Engineer: The starting design is a 63-residue minibinder against a bacterial GP-PDE domain-containing protein.

Target: MITRPAITQTATHDLSEEQAQKTQPAAARPVGEGRPKRQPDRQQREPALLAHRGLVRHAPENTLPAFAAAVELGLSIELDVYQTSDKQLVVIHDKTVDRTTNGSGEVTKMTLAEIRELDAGSWFHPRYAGLKVPTLEEAFQLIRERQRKPVTIALNMKVISPGIEANIAKLVEKYDMFDQLFAFGQPEDSSKRFKQANPKLRTTEVKIYDSEHFARALKNPLADCLWVGFIPSRDEMSQARKLGKQVWLSLHIGDKRPDIWDKARASQMDGICTDWPLECRLLWRKENATQASNYQSASAMASRNMLIAEMTSDRIESRS

Starting binder: MLTKEDIFDALLYDYHENDMDEDSFMRFALSNAGDIFTEEEIKEEFKELKDVPIAEALKRVRR

Computed backbone of the complex, before any changes:
């Protein structure tokens, strides 16, 4: 009676697929039962890694290939935004196009069409000849298309320009990116203007270089995030968490001193912005492997010590 | 092998990238490299290098 089992098959199909997904979490991994409880990888949350202007060791900064490479490798992104003379949002770091394109001139004095005529790739390597300066919308489209799970976007607004905060907010809303993005810029009052444009935008205090600056920044009700150039103590990080504030490291000395990355990890910072995110990831993967090896050796040592104690006790009793 | 020059180049890059004033730079450098540099060393290097354009600072840190 297959057609009557069509109810059974339909119920079994719908129920078993949905019920299997809903009932599998516990069965898929009875973790903690039969596993050592001191596996360090599960107890540590690694800071997120923001690829500074994309994956800049591999592709030209602030271009779609640099962002695609970062996202496909599971990295988060920092990017820089200007507004053109015709009020389009473009992704570029400098106030002029001169360093990263074949052209010259101030971004805010050029139209989008003029900027799109430029080659943004050849300065880095001839294989990138013909790349364009991206629009912010192109960057958002690419990130949304390629992310496997939401990545963090740190958006640096580089200019004061009429309507720029509202134009940014409209794109963040269009792509439903409020939960994965925080914005900052200069001057420091940009947080107020971003919140006026849309109160859902997460905003960020900057120019935080020591504990005195940090304590002051914690009191800013307009800062959802702190962009810091030093490693806060664990106590400072705990204070930020109690206030619901994230703390992101921007400290390029870490590119020369990898112990800085380890200190940021030990303080449980929310993320690190660096030109070397893959190297940081490799460092932490090696350290995780060493910790796992040390844990296994300690477990073997504990087991060996228990066995020796049992053998010694048996010898003593048999002598008696 | 990293040199003190390599480390100072990174501090200088952040000085330019974040548009720090000089007091902020001194606090920043001591916070992050005071185990490597004395305050006097930072002042001397900074006095000599603070006016390097950001494009040159980037080239130095990425070499």
């Amino acid at each position: 009676m297959i057609t009557r089992p069509a109810i059974t098959q339909t119920a079994t199909h719908d129920l078993s697929e949905e019920q299997a997904q809903k009932t599998q979490p516990a069965a898929a991994r009875p973790v903690g039962e039969g596993r050592p409880k001191r596996q360090p990888d599960r107890q540590q949350r690694e800071p997120a890694l923001l690829a500074h202007r994309g994956l800049v060791r591999h592709a030209p900064e602030n271009t779609l290939p640099a962002f695609a490479a970062a996202v496909e490798l599971g990295l988060s992104i920092e990017l820089d935004v200007y507004q053109t003379s015709d009020k389009q949002l473009v992704v570029i770091h400098d106030k002029t196009v001169d360093r990263t394109t074949n052209g010259s001139g101030e971004v805010t004095k050029m139209t989008l069409a003029e900027i799109r005529e430029l080659d943004a790739g050849s300065w880095f390597h001839p294989r990138y000849a013909g790349l364009k300066v991206p629009t912010l919308e192109e960057a958002f489209q690419l990130i949304r298309e390629r992310q496997r799970k939401p990545v963090t976007i740190a958006l640096n607004m580089k200019v004061i320009s009429p309507g720029i905060e509202a134009n940014i907010a409209k794109l963040v809303e269009k792509y439903d990116m409020f939960d994965q993005l925080f914005a900052f810029g200069q001057p420091e009052d940009s947080s107020k203007r971003f919140k006026q444009a849309n109160p859902k935008l997460r905003t960020t205090e900057v120019k935080i270089y020591d504990s005195e600056h940090f304590a002051r920044a914690l009191k800013n009700p307009l800062a959802d995030c702190l962009w810091v150039g030093f490693i806060p103590s664990r106590d400072e990080m705990s204070q930020a968490r109690k206030l619901g504030k994230q703390v992101w490291l921007s400290l390029h000395i870490g590119d020369k001193r990898p112990d800085i990355w380890d200190k940021a990890r030990a303080s449980q910072m929310d993320g690190i912005c660096t030109d070397w995110p893959l190297e940081c990831r490799l460092l932490w993967r090696k350290e995780n492997a060493t910790q796992a090896s040390n844990y296994q050796s300690a477990s073997a040592m504990a087991s060996r010590n228990m066995l020796i104690a049992e053998m010694t006790s048996d010898r003593i009793e048999s002598r008696s | 092998m990293l040199t003190k020059e390599d480390i100072f180049d990174a501090l200088l890059y952040d000085y330019h990238e974040n548009d720090m004033d000089e007091d902020s730079f001194m606090r920043f450098a001591l916070s992050n490299a005071g185990d490597i540099f004395t305050e006097e060393e930072i002042k001397e290097e900074f006095k000599e290098l603070k006016d390097v354009p950001i494009a040159e600072a980037l080239k130095r840190v990425r070499r």

How does it sit on the target?

Analyst: Every structure and change in binding here is a prediction, not a measurement. On the binder's first helix, I7 and A10 rest against target I253, while Y13 and E17 reach target R53. The second helix lies along target Y209 and L251, and R62 on the fourth pairs with target E61 and D275. Each variant is built from the best design so far and compared with it.

Engineer: What happens with A10W and N32L?

Analyst: Predicted affinity falls sharply. Binder A10 sits against target I253, and N32, on the second helix, hydrogen-bonds to the backbone of target G229. The variant has no reliable placement, so it is only an inference that tryptophan crowds the site or that leucine's nonpolar side chain costs a useful bond.

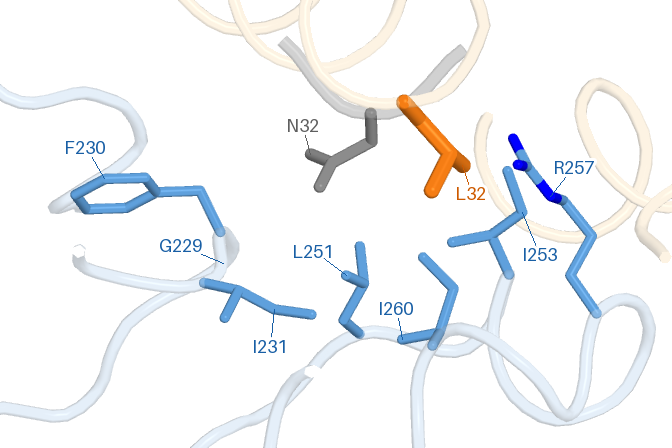
N32L is overlaid on the earlier pose near target G229, F230 and L251, with the old side chain gray, the new one orange and target residues blue. Here and below, any dashes link polar atoms that lie close in one sampled model; the text follows the consensus of the predictions, so the two can differ.

Engineer: And A10Y with N32V?

Analyst: Again predicted affinity falls a long way, with no dependable pose. A large ring replaces the binder's alanine beside target I253, and valine cannot donate asparagine's side-chain hydrogen bond. Either could be responsible.

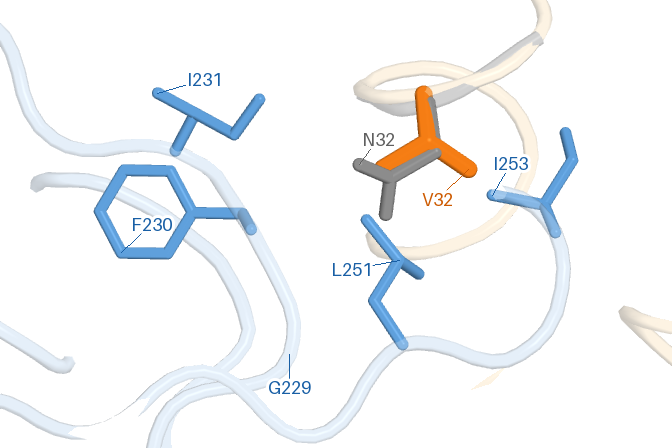
N32V is laid onto the earlier pose beside target G229, F230 and L251.

Engineer: How about D19E with F28L?

Analyst: There is a large fall in predicted affinity. The binder's loop residue D19 bonds to target K207 through its backbone, and F28 on the second helix touches target Y209, G229 and L251. The new contacts are uncertain, leaving the cause open.

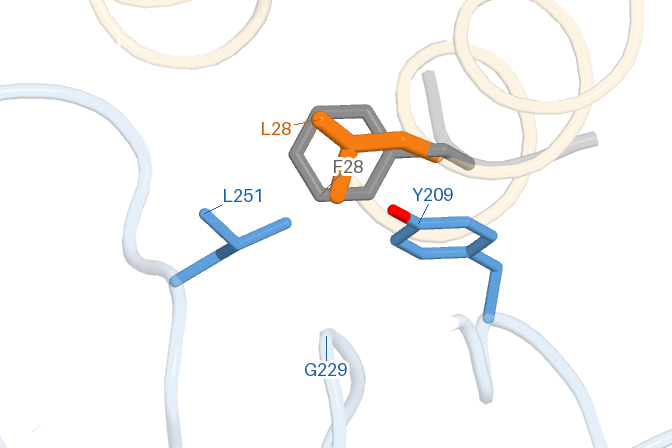
F28L is shown with target Y209, G229 and L251.

Engineer: What do E17S and M20L do?

Analyst: Predicted affinity falls steeply. Binder E17 forms a salt bridge with target R53 and a hydrogen bond with target H93, while loop residue M20 leans on target Y209. Serine is uncharged and probably too short to stand in for glutamate, though there is no trustworthy pose to confirm this.

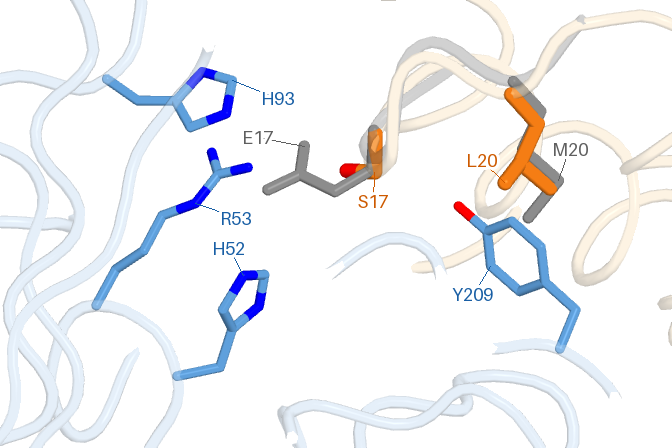
E17S and M20L are overlaid on the earlier pose with target H52, R53, H93 and Y209.

Engineer: And S24D with S31P?

Analyst: Predicted affinity falls heavily. On the binder's second helix, S24 touches target Y209 and S31 bonds to its backbone. The variant cannot be placed with confidence. Proline may distort the helix, or aspartate may sit badly near target D210.

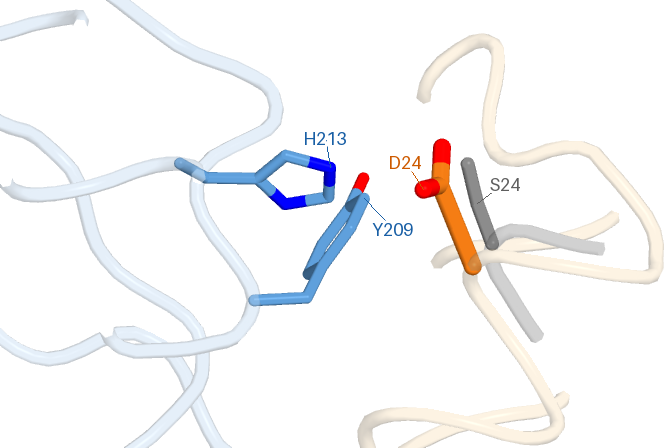
S24D is laid onto the earlier pose near target Y209 and H213.

Engineer: What about D35W and A55E?

Analyst: Predicted affinity falls. Binder D35, in a loop, pairs with target R257, and A55 on the fourth helix grazes target R99. Tryptophan cannot keep that salt bridge, a plausible cost, but the new arrangement is unresolved.

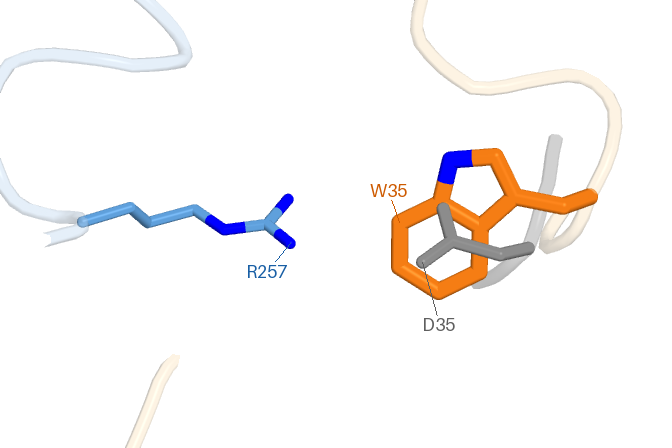
D35W appears beside target R257.

Engineer: How does D6Q, M20Y and R62N fare?

Analyst: That variant's predicted affinity falls sharply. Binder D6, on the first helix, only brushes target K256, and binder M20 contacts target Y209. Asparagine would give up R62's salt bridges to target E61 and D275, but without a firm pose no single replacement can be blamed.

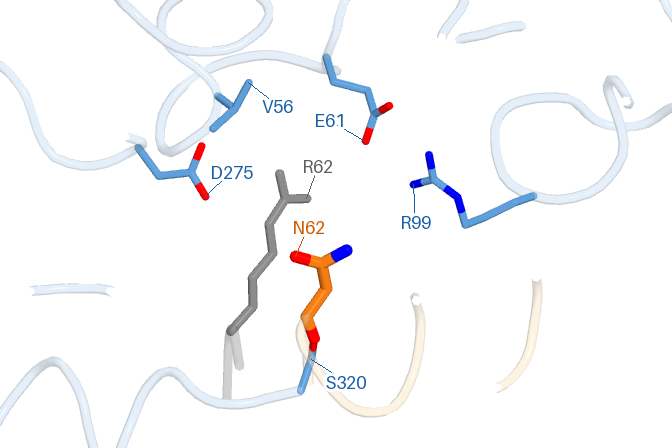
R62N is shown among target V56, E61, R99 and D275.

Engineer: And F28M with A55E?

Analyst: Predicted affinity falls far, and the placement is uncertain. The binder trades its ring beside target Y209 for a flexible chain and gains an acid near target R99. Both replacements echo earlier losing variants, so their effects remain entangled.

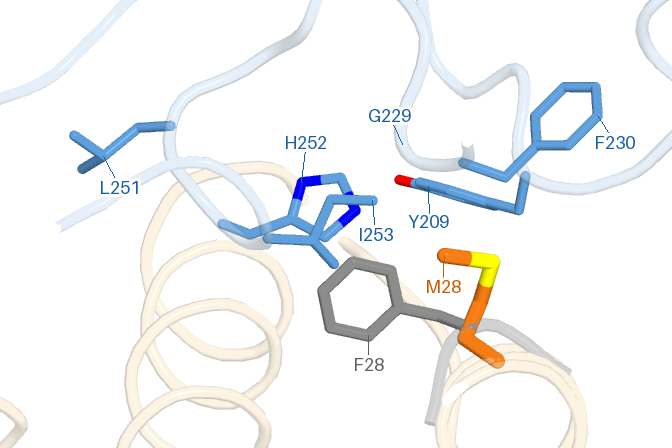
F28M appears with target Y209, G229 and L251.

Engineer: What comes of D23E and A57V?

Analyst: Predicted affinity rises, and both are carried forward. These positions, on the binder's second and fourth helices, make no lasting target contact before or after. Elsewhere, binder Y13 gains hydrogen bonds to target H52 and D275. Glutamate generally suits helices better than aspartate, so the benefit may be indirect.

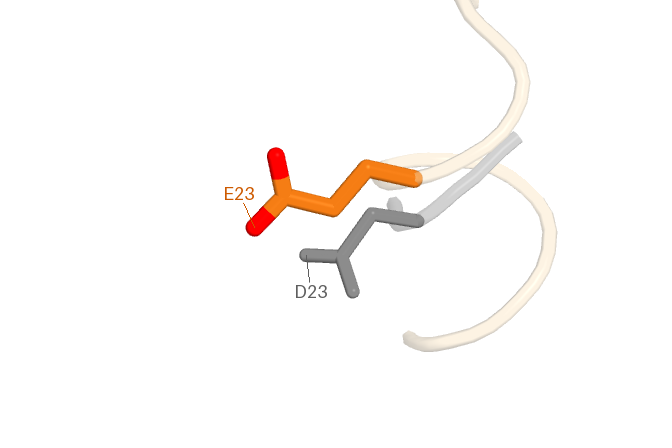
D23E is shown with no target residue close enough to draw.

Engineer: What about D14R with R27A?

Analyst: Predicted affinity falls steeply. D14, on the binder's first helix, bonds to the backbone of target H252, and R27, on the second, pairs with target D210 and E212. No pose is reliable, but arginine cannot accept a hydrogen bond as aspartate does, and alanine cannot form salt bridges.

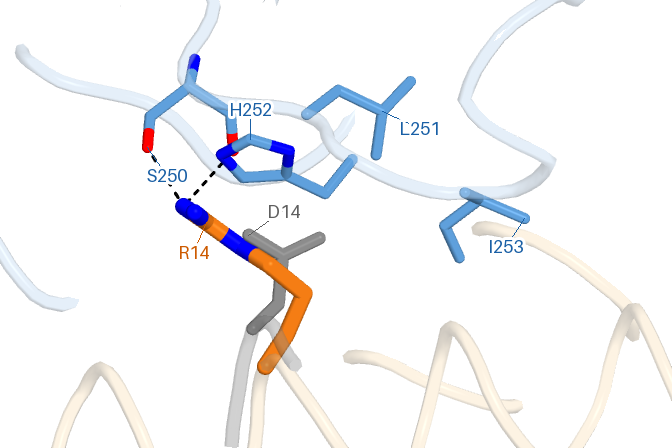
D14R is shown beside target S250, L251, H252 and I253.

Engineer: And L2V, I7L and D19E together?

Analyst: Predicted affinity falls by a wide margin. The binder shifts: V2, in its opening loop, loses target K256, L7 leaves target I253 and only skims R257, and E19 loses target K207. Binder Y13's new hydrogen bonds also go. Altered side-chain shapes may be unseating the first helix.

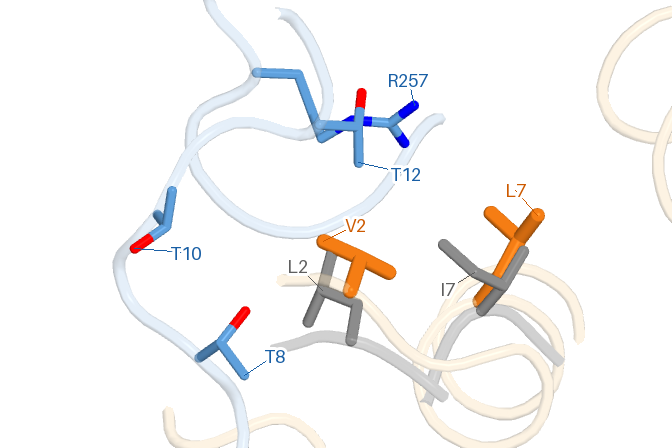
I7L and L2V appear with target T8, T10, T12 and R257, the old binder laid onto the new pose.

Engineer: How do L2M, E17L and R60G fare?

Analyst: Predicted affinity falls. Binder M2 reaches target R257 as well as K256, while G60, on the fourth helix, drops a faint contact with K256. Binder L17 loses glutamate's bonds to target H52, R53 and H93, and binder Y13 loses its bonds to target H52 and D275. This polar pocket probably suits leucine poorly.

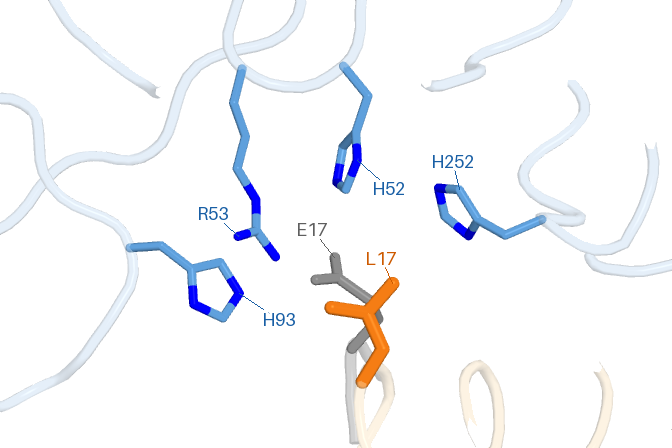
E17L is shown among target H52, R53, H93 and H252.

Engineer: What about L2V, D19E and E45L?

Analyst: Predicted affinity rises, making this the best design so far. Binder V2 just grazes target K256, E19 lightly touches target K158, Q186 and K207, and position 45, on the third helix, stays off the target. Binder S31 loses its bond to target Y209, so contacts do not explain the gain. L2V and D19E fare badly alongside I7L, which suggests that I7L hurts, E45L helps, or both.

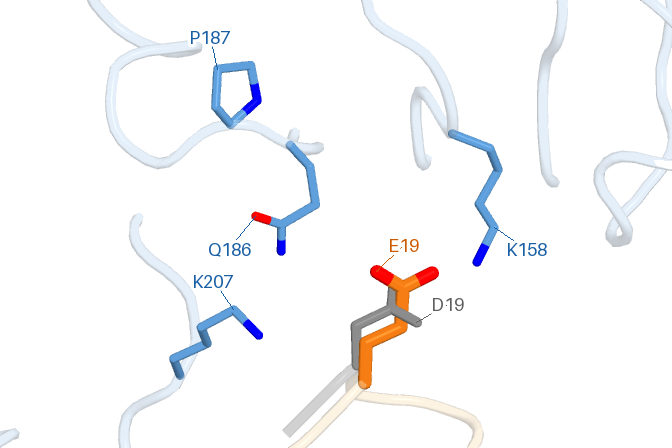
D19E appears near target K158, Q186, P187 and K207.

Engineer: And L11D, R27P and D35M?

Analyst: The fall in predicted affinity is large, with no dependable pose. Binder L11, on the first helix, rests against target I253, where a charge is probably unwelcome. The other replacements remove the charges that pair with target D210, E212 and R257, and proline may also bend the second helix.

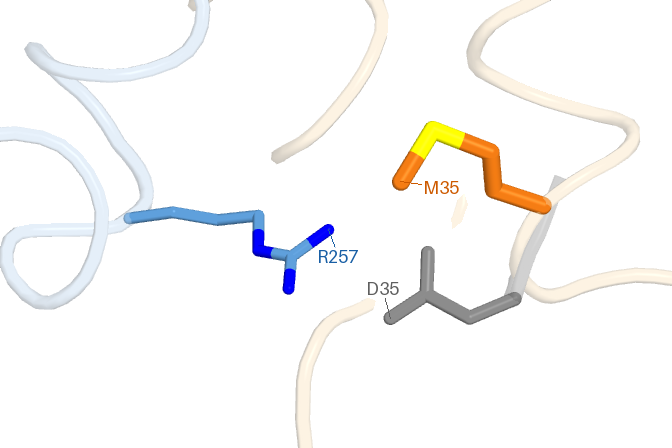
D35M is overlaid on the earlier pose beside target R257.

Engineer: What happens with L11A, E17F and R62T?

Analyst: Predicted affinity falls sharply. Binder A11 still touches target I253, but F17 lies against target R53 without a salt bridge, and T62 lets go of target V56, E61 and D275. Binder Y13 again loses its bonds to target H52 and D275. The lost polar pairings are the likeliest cause.

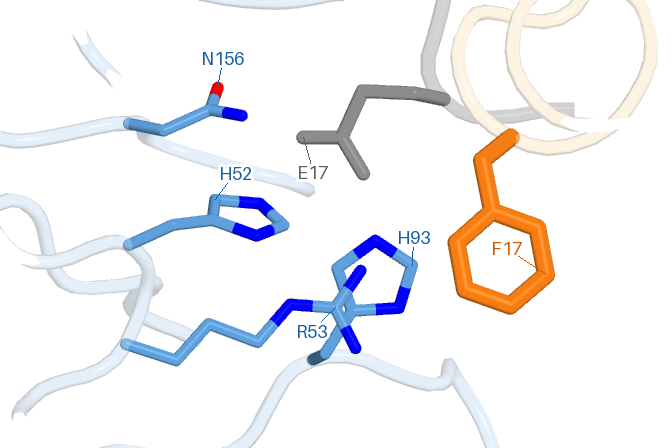
E17F is shown with target H52, R53, H93 and N156.

Engineer: How about F28T with S31N?

Analyst: Predicted affinity rises, and both are kept. Binder T28 gives up the ring's contact with target Y209 and only brushes G229 and L251, while binder N31 loses a faint touch on Y209. On the first helix, A10 gains target K256, D14 bonds to the backbone of target I253, and E17 meets target H252. Other links go, including binder R27's to target E212. A smaller residue at 28 may let the binder settle differently, but neither replacement is isolated, and the leucine and methionine variants show that removing the ring is no guarantee.

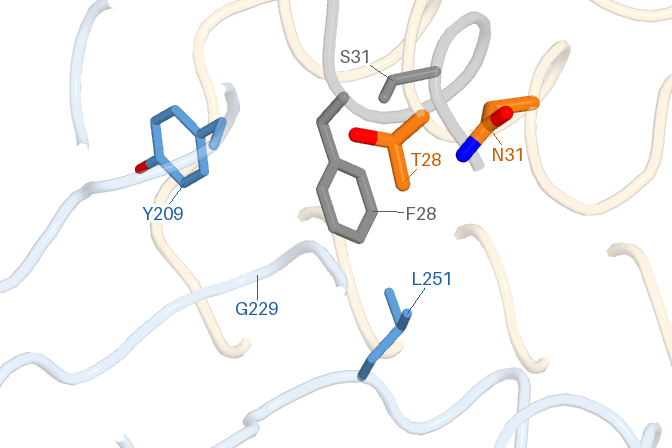
F28T and S31N appear with target Y209, G229 and L251.

Engineer: Which design ranks highest overall?

Analyst: The one carrying L2V, D19E, D23E, F28T, S31N, E45L and A57V, whose predicted affinity is far above the start's and whose modelled interface is confident.

Its sequence: MVTKEDIFDALLYDYHENEMDEESFMRTALNNAGDIFTEEEIKELFKELKDVPIAEVLKRVRR

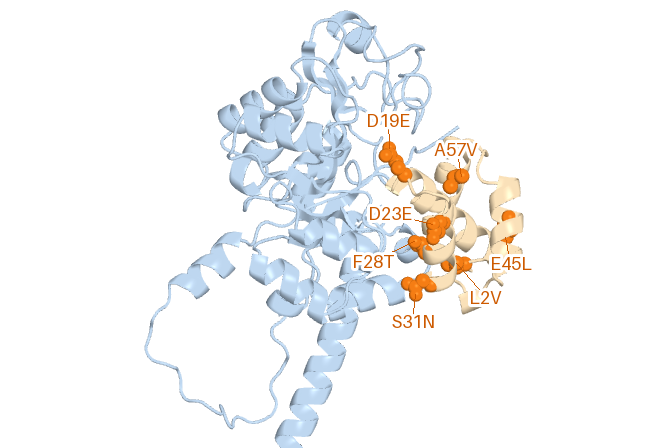
The whole final complex shows the target in pale blue and the binder in pale orange, with side chains that differ from the start as orange spheres.

Engineer: What does this target want from a binder?

Analyst: The predictions favor a first helix with nonpolar I7, A10 and L11 against target I253, followed by polar groups. Binder Y13 bonds to target H52 and D275, D14 to the target backbone at H252 and I253, N18 to target S250, and acidic E17 to target H52 and R53.

Around that helix they favor complementary charges: binder E19 with target K207, R27 with target D210, D35 with target R257, and R62 with target E61 and D275. Binder M20 and S24 cover target Y209, and position 28 need not be aromatic.

Because the replacements come in groups, the cautions are inferences. The predictions argue against large rings at binder position 10, prolines in the second helix, reversing the charge at 14, and removing the charges at 17, 27, 35 or 62.